Target sequence: MTTQMFDPPHPGEIIKELCLDPLGLSVTEAAEALGVSRKTLSSILNGRAGISPEMAIRLSKAFDTTPESWMNQQAQYDLWQAQQVAGSIKVKRLYAA

Starting binder sequence: SKAAVIRKLIPQIRTSPPTLSMLPQFQKSLLAVVERAKADGDPDMVRLAREGLVEVDRARPRQREVEARAARQ

Here is the predicted structure of the unmutated complex.
């Protein structure tokens, strides 16, 4: 059972505040380097869109990380959001305790 | 804000650490935050960013073992 953790940041917040800001990169410069439109990147940075597998690959190349790193961050964020309403999710147990 | 992101990252790193490849990126970023906060005279941000660096350092050897074990399979 996954234990509850503190509200993880959206991956876009990490990219904006901890990846782009320390490099002094504008959204336009970062979008160009990532090979995406400014609109696409902006939606991620503002938390309106999540990290797709293709975007995870682009980020991994840009920041010398792995695509799995970014997908994991997205998954942790999504799981936390779902956990906030987990009590209303009714599921039948399929294995003996 | 930068502080809000770091405050969220600290418990995340502690309980469900990011992959090994992400920890060096967080370290680099947090070191840059510390240096900027010192220059700005912001001791609260220095303390917060250093807490993040401690958690990164604690998580790295554990995550290294986890990923090495996974790679053998």

The target was a bacterial HigA-family antidote protein, and the binder a 73-residue minibinder. The site combined hydrophobic target residues (Phe6, Pro9, Ile14, Leu18, Pro22), acidic neighbours (Asp7, Glu13, Glu17, Asp21) and a largely polar stretch from Asp64 to Gln76. The binder's first helix lay across target Pro9 and Ile14, while its second reached from target Ser69 to Leu18. All structures and binding changes described here came from a computer model, and none was measured. Each round edited the best design so far, called the template.

## Round 1: P17A/A32V

Following P17A/A32V, predicted binding was enhanced, and the variant became the template. In the binder's second helix, Ala32 had only grazed target Pro22, whereas the larger Val32 rested against it. Binder loop residue 17 gave up marginal contacts with target Asn72 and Gln76, and its neighbour Pro18 picked up Asn72. Better hydrophobic packing plausibly helped, though neither edit was tested alone.

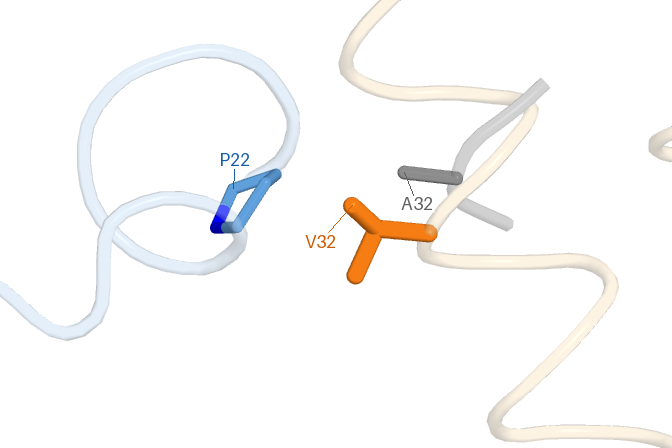
A32V beside target Pro22, with the old side chain in gray, the new one in orange and the target in blue. These views use one predicted model apiece and draw its polar contacts as dashes; the discussion ignores those that don't recur across predictions.

## Round 2: Q12F/V66L

Modelled binding under Q12F/V66L was impaired, so the template stayed. Binder Gln12 had hydrogen-bonded to target Gln73. Phenylalanine lay against target Pro8, Pro9, Gln73 and Gln76 but could not make that bond, and binder Val5 and Leu9 both lost target Ile14. The ring may have unseated the first helix. Binder position 66, in the third helix, made no lasting contact either way.

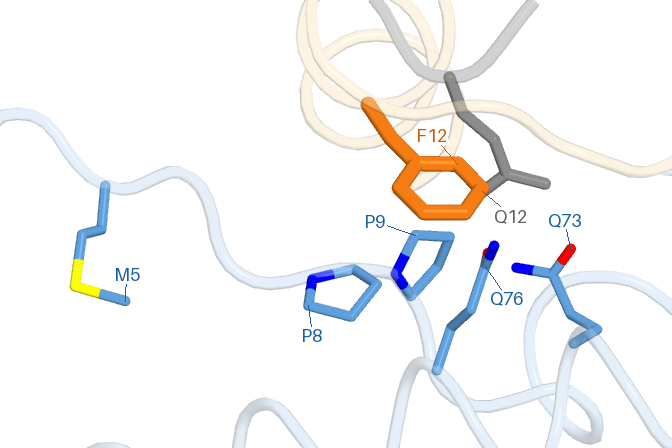
Q12F among target Met5, Pro8, Pro9, Gln73 and Gln76.

## Round 3: Q25L/R36S

In this model, Q25L/R36S appeared to leave the binder no better or worse, and it was not kept. In the second helix, Leu25 retained target Phe63 and added Cys19 and Thr65, while Ser36 lost the arginine's salt bridge and hydrogen bond to target Asp21. A gain may have offset a loss, or neither mattered much.

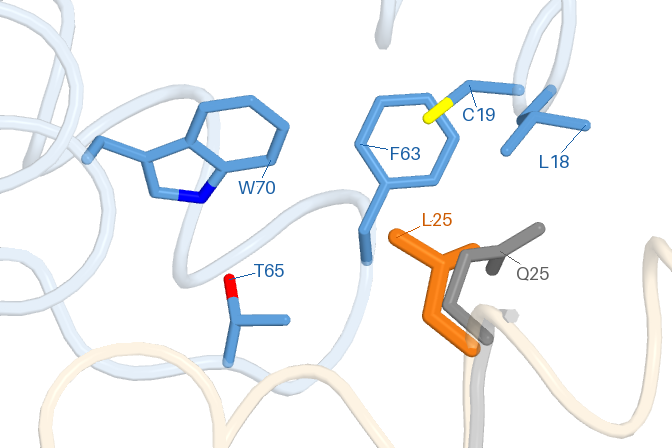
Q25L with target Leu18, Cys19, Phe63, Thr65 and Trp70.

## Round 4: K2Y

Introducing K2Y gave a decline in predicted binding, and the edit was dropped. Binder Lys2, at the start of the first helix, had formed salt bridges with target Glu17 and Asp21. Tyrosine still touched both and hydrogen-bonded to Asp21, which suggests that neutral contacts could not replace a positive charge here.

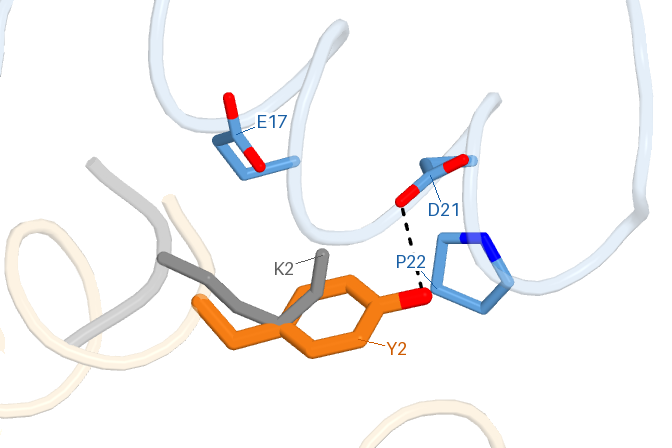
K2Y near target Glu17, Asp21 and Pro22.

## Round 5: Q12K/P18V/S21A

Under Q12K/P18V/S21A, computed affinity moved sharply downward, and the template stood. Binder Gln12 had hydrogen-bonded to target Gln73, binder Pro18 had touched target Asn72, and binder Ser21 had bonded to target Thr66 and Ser69. Disturbing these together may have been too much, but the variant could not be placed reliably, so its contacts were unknown.

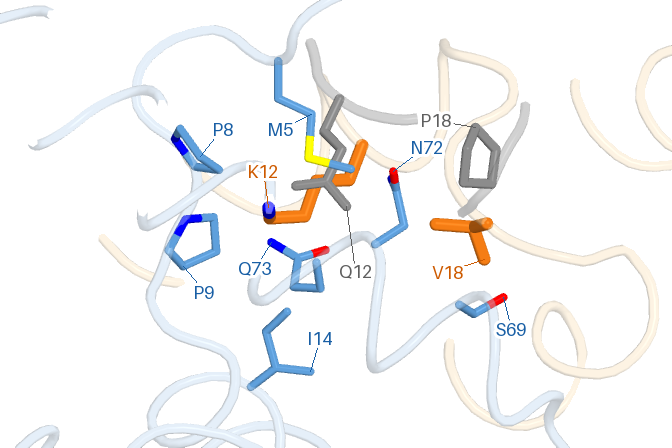
Q12K and P18V laid onto the template's pose, near target Met5, Asn72 and Gln73.

## Round 6: L9R/Q12E

With L9R/Q12E, binding was expected to fall far below the template's, and both edits were discarded. No dependable binding arrangement emerged. Binder Leu9 had sat against target Pro9 and Ile14, a nonpolar spot probably ill suited to arginine. Glu12 also lacked the amide donor of the glutamine that had bonded to target Gln73, so either edit could have been responsible.

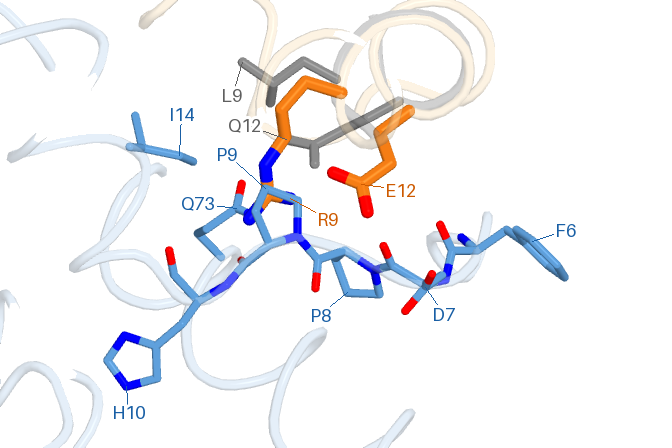
L9R and Q12E overlaid on the template's pose, with target Pro9, Ile14 and Gln73 among the residues drawn.

## Round 7: F26G

Following F26G, predicted binding was greatly reduced, so phenylalanine stayed. Binder Phe26 had reached from the second helix to target Ile14. Glycine made no stable contact, and binder Gln12 lost its bond to target Gln73. Removing the ring probably left a cavity, and glycine also tends to weaken helices.

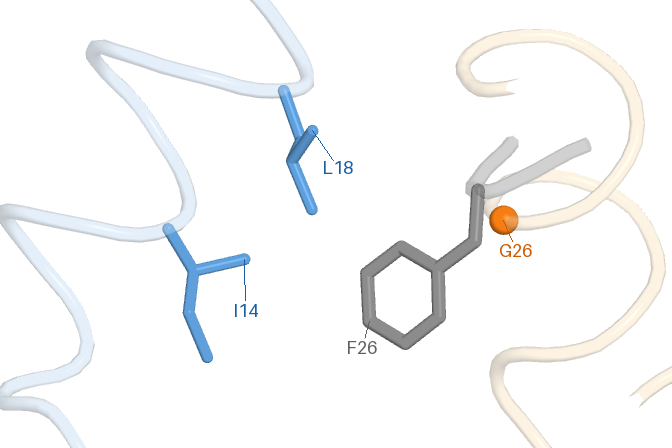
F26G opposite target Ile14 and Leu18.

## Round 8: K8E

Computed binding under K8E was severely impaired, and the edit was rejected. Both side chains touched target Pro9 from the binder's first helix, but glutamate brought a negative charge close to target Asp7 and Glu13. Repulsion was the likely cause. The bond from binder Gln12 to target Gln73 also disappeared.

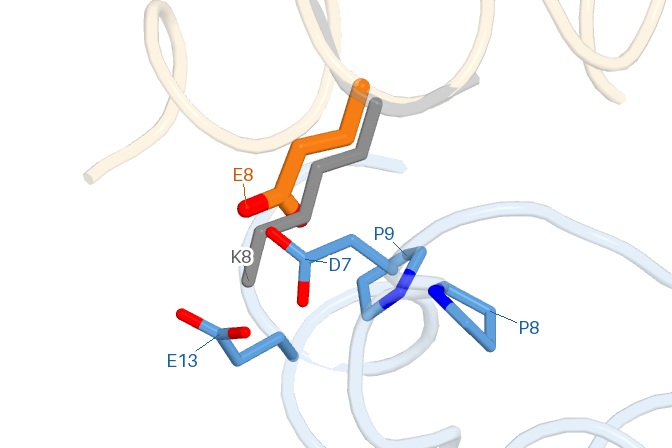
K8E beside target Asp7, Pro8, Pro9 and Glu13.

## Round 9: V5N

In this model, V5N appeared to leave the binder far worse at binding, and valine was retained. Binder Val5 had nestled among target Glu13, Ile14, Glu17 and Leu18. The variant's position was too uncertain to read contacts from, but burying a polar amide against Ile14 and Leu18 would presumably be costly.

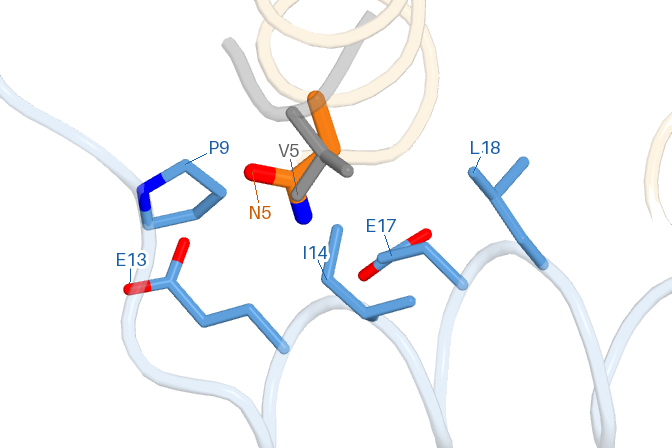
V5N with target Pro9, Glu13, Ile14, Glu17 and Leu18.

## Round 10: S21H

Introducing S21H brought an improvement in predicted binding and a new template. At the start of the binder's second helix, histidine kept touching target Thr66 but gave up serine's hydrogen bonds to Thr66 and Ser69. Meanwhile, binder Met22 gained target Thr65, binder Pro24 met target Asp64, and binder Gln25 formed a backbone hydrogen bond with that aspartate. These neighbouring gains apparently outweighed the lost bonds.

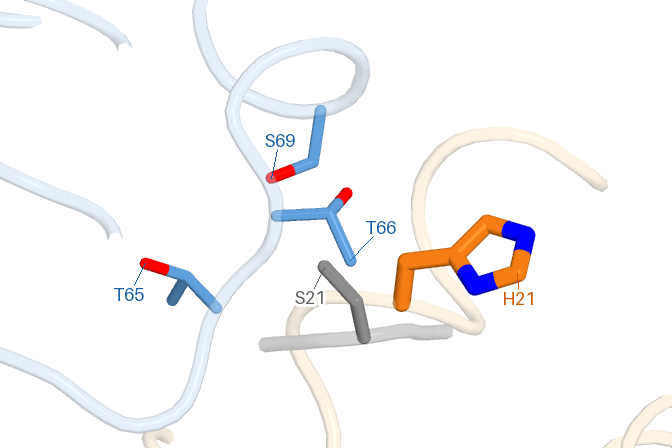
S21H next to target Thr65, Thr66 and Ser69.

## Round 11: F26Q

Under F26Q, modelled affinity dropped steeply, and the template was kept. Glutamine did not maintain the ring's contact with target Ile14, and binder Pro24 and Gln25 lost target Asp64. Since glutamine suits helices, this result and F26G together pointed to a need for hydrophobic bulk.

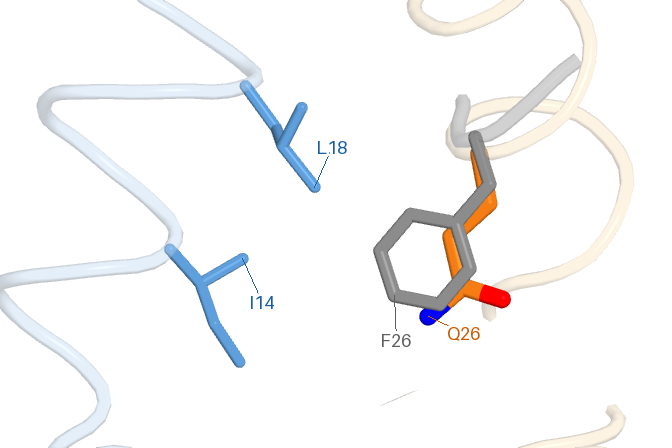
F26Q facing target Ile14 and Leu18.

## Round 12: K2N/M22Y/S29T

Once K2N/M22Y/S29T was in place, binding was expected to decrease greatly, and the set was dropped. Binder Asn2 hydrogen-bonded to target Glu17 but lost the Asp21 salt bridge. Binder Met22 had touched target Thr65, Ser69 and Trp70, whereas tyrosine kept only Ser69. Binder Thr29 preserved serine's contacts with target Leu18 and added Pro22. Binder Val5 and Leu9 also lost target Ile14, so the damage may have had several sources.

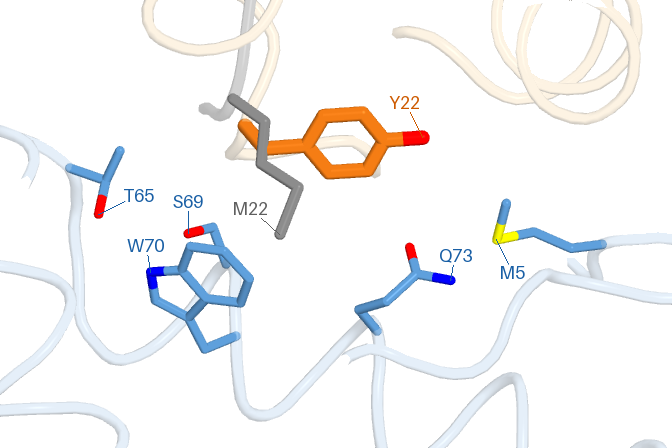
M22Y among target Met5, Thr65, Ser69, Trp70 and Gln73.

## Round 13: S1T/R36N

Following S1T/R36N, computed binding was much reduced, and neither edit was kept. Binder residue 1 only brushed target Glu17 in either form. Binder Asn36 still bonded to the backbone of target Pro22 but lost Asp21, and the first helix lost target Ile14. The missing salt bridge seemed an incomplete explanation, because round 3 had removed it without a net penalty.

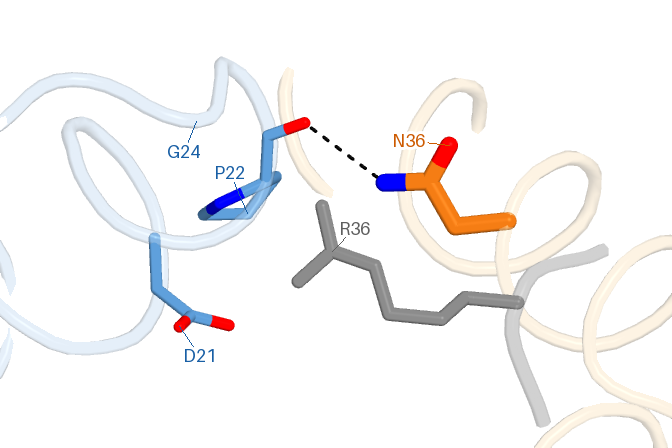
R36N near target Asp21, Pro22 and Gly24.

## Round 14: K2A/M22F/S29V

Predicted binding under K2A/M22F/S29V was impaired, leaving the template unchanged. The binder shifted, with Phe22 touching target Met5, Ser69, Asn72 and Gln73 but no longer Thr65 or Trp70. Binder Ala2 lost the salt bridge to target Asp21, and binder Val29 touched target Leu18 without serine's hydrogen bond. The first helix again lost target Ile14, which may have outweighed the new contacts.

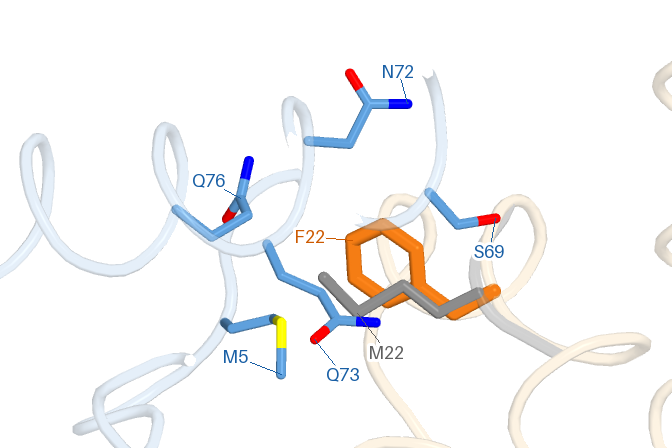
M22F with the old binder laid onto the new pose, beside target Met5, Ser69, Asn72, Gln73 and Gln76.

## Round 15: V5R/R36I

In this model, V5R/R36I appeared to make binding far worse, and it was discarded. No trustworthy complex was obtained. Arginine was probably too long and polar for binder Val5's seat against target Ile14 and Leu18, while isoleucine could not reproduce binder Arg36's polar bonds to target Asp21 and Pro22. The two effects could not be separated.

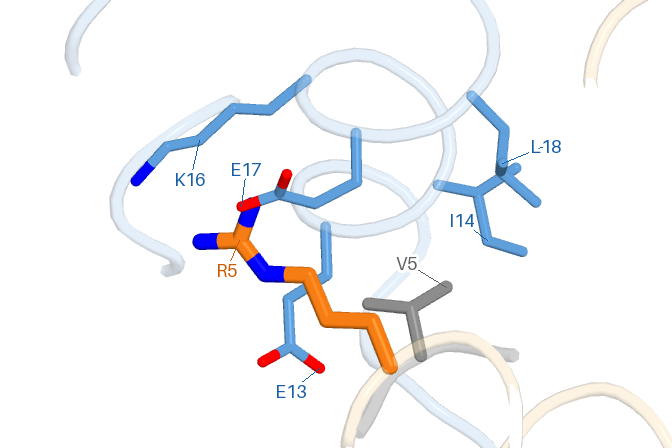
V5R placed on the template's pose, with target Glu13, Ile14, Lys16, Glu17 and Leu18.

## Round 16: R14K/P24D/S29I

Introducing R14K/P24D/S29I improved predicted binding, and all three edits were kept. Binder Ile29 traded serine's hydrogen bond to the target Leu18 backbone for nonpolar contact with both Leu18 and Cys19. Binder Asp24 lost proline's contact with target Asp64, and position 14, in the first helix, had no lasting contact before or after. The binder shifted, bringing its Val5 against target Pro9 and letting its Gln12 bond to target Gln76. Ile29 was a plausible contributor, but it was never tested alone.

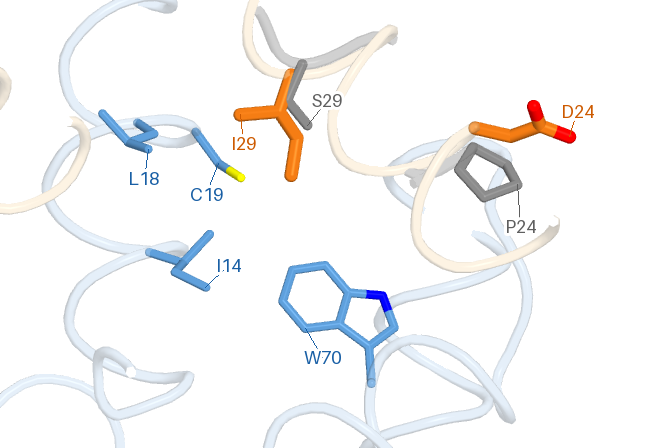
S29I and P24D with the old binder laid onto the new pose, near target Ile14, Leu18, Cys19 and Trp70.

## What the predictions favored

The best design came from round 16. It carried R14K/P17A/S21H/P24D/S29I/A32V and was predicted to bind far better than the start, with a confidently modelled interface.

Final binder sequence: SKAAVIRKLIPQIKTSAPTLHMLDQFQKILLVVVERAKADGDPDMVRLAREGLVEVDRARPRQREVEARAARQ

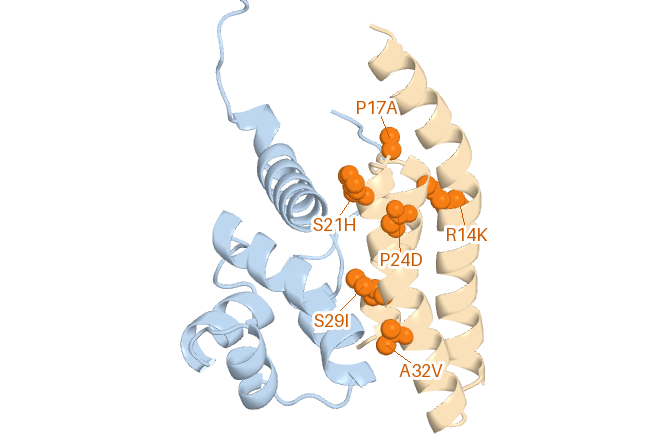
The whole final complex, with the target in pale blue, the binder in pale orange and side chains that differ from the start as orange spheres.

The predictions favored a hydrophobic centre, with binder Val5 and Leu9 on target Pro9 and Ile14, binder Ile29 on target Leu18 and Cys19, and binder Val32 on target Leu23. They also favored keeping binder Phe26, although it made no steady target contact in the final complex and may have served partly to brace the helices.

Around that centre, they favored lysines at binder positions 2 and 8, paired with target Asp21 and Glu13, and a glutamine at 12 bonding to target Gln73 and Gln76. Binder His21, against target Thr66, was the only gain isolated by a single edit, while the evidence for binder Arg36 was mixed.

On these predictions, the things to avoid in the binder were polar side chains at 5 or 26, glycine at 26, an acid at 8 and loss of the charge at 2. Charging position 9 or replacing Gln12 also looked unfavorable, though only in combined edits. Whenever the first helix lost its hold on target Ile14, modelled binding fell, whatever was gained elsewhere.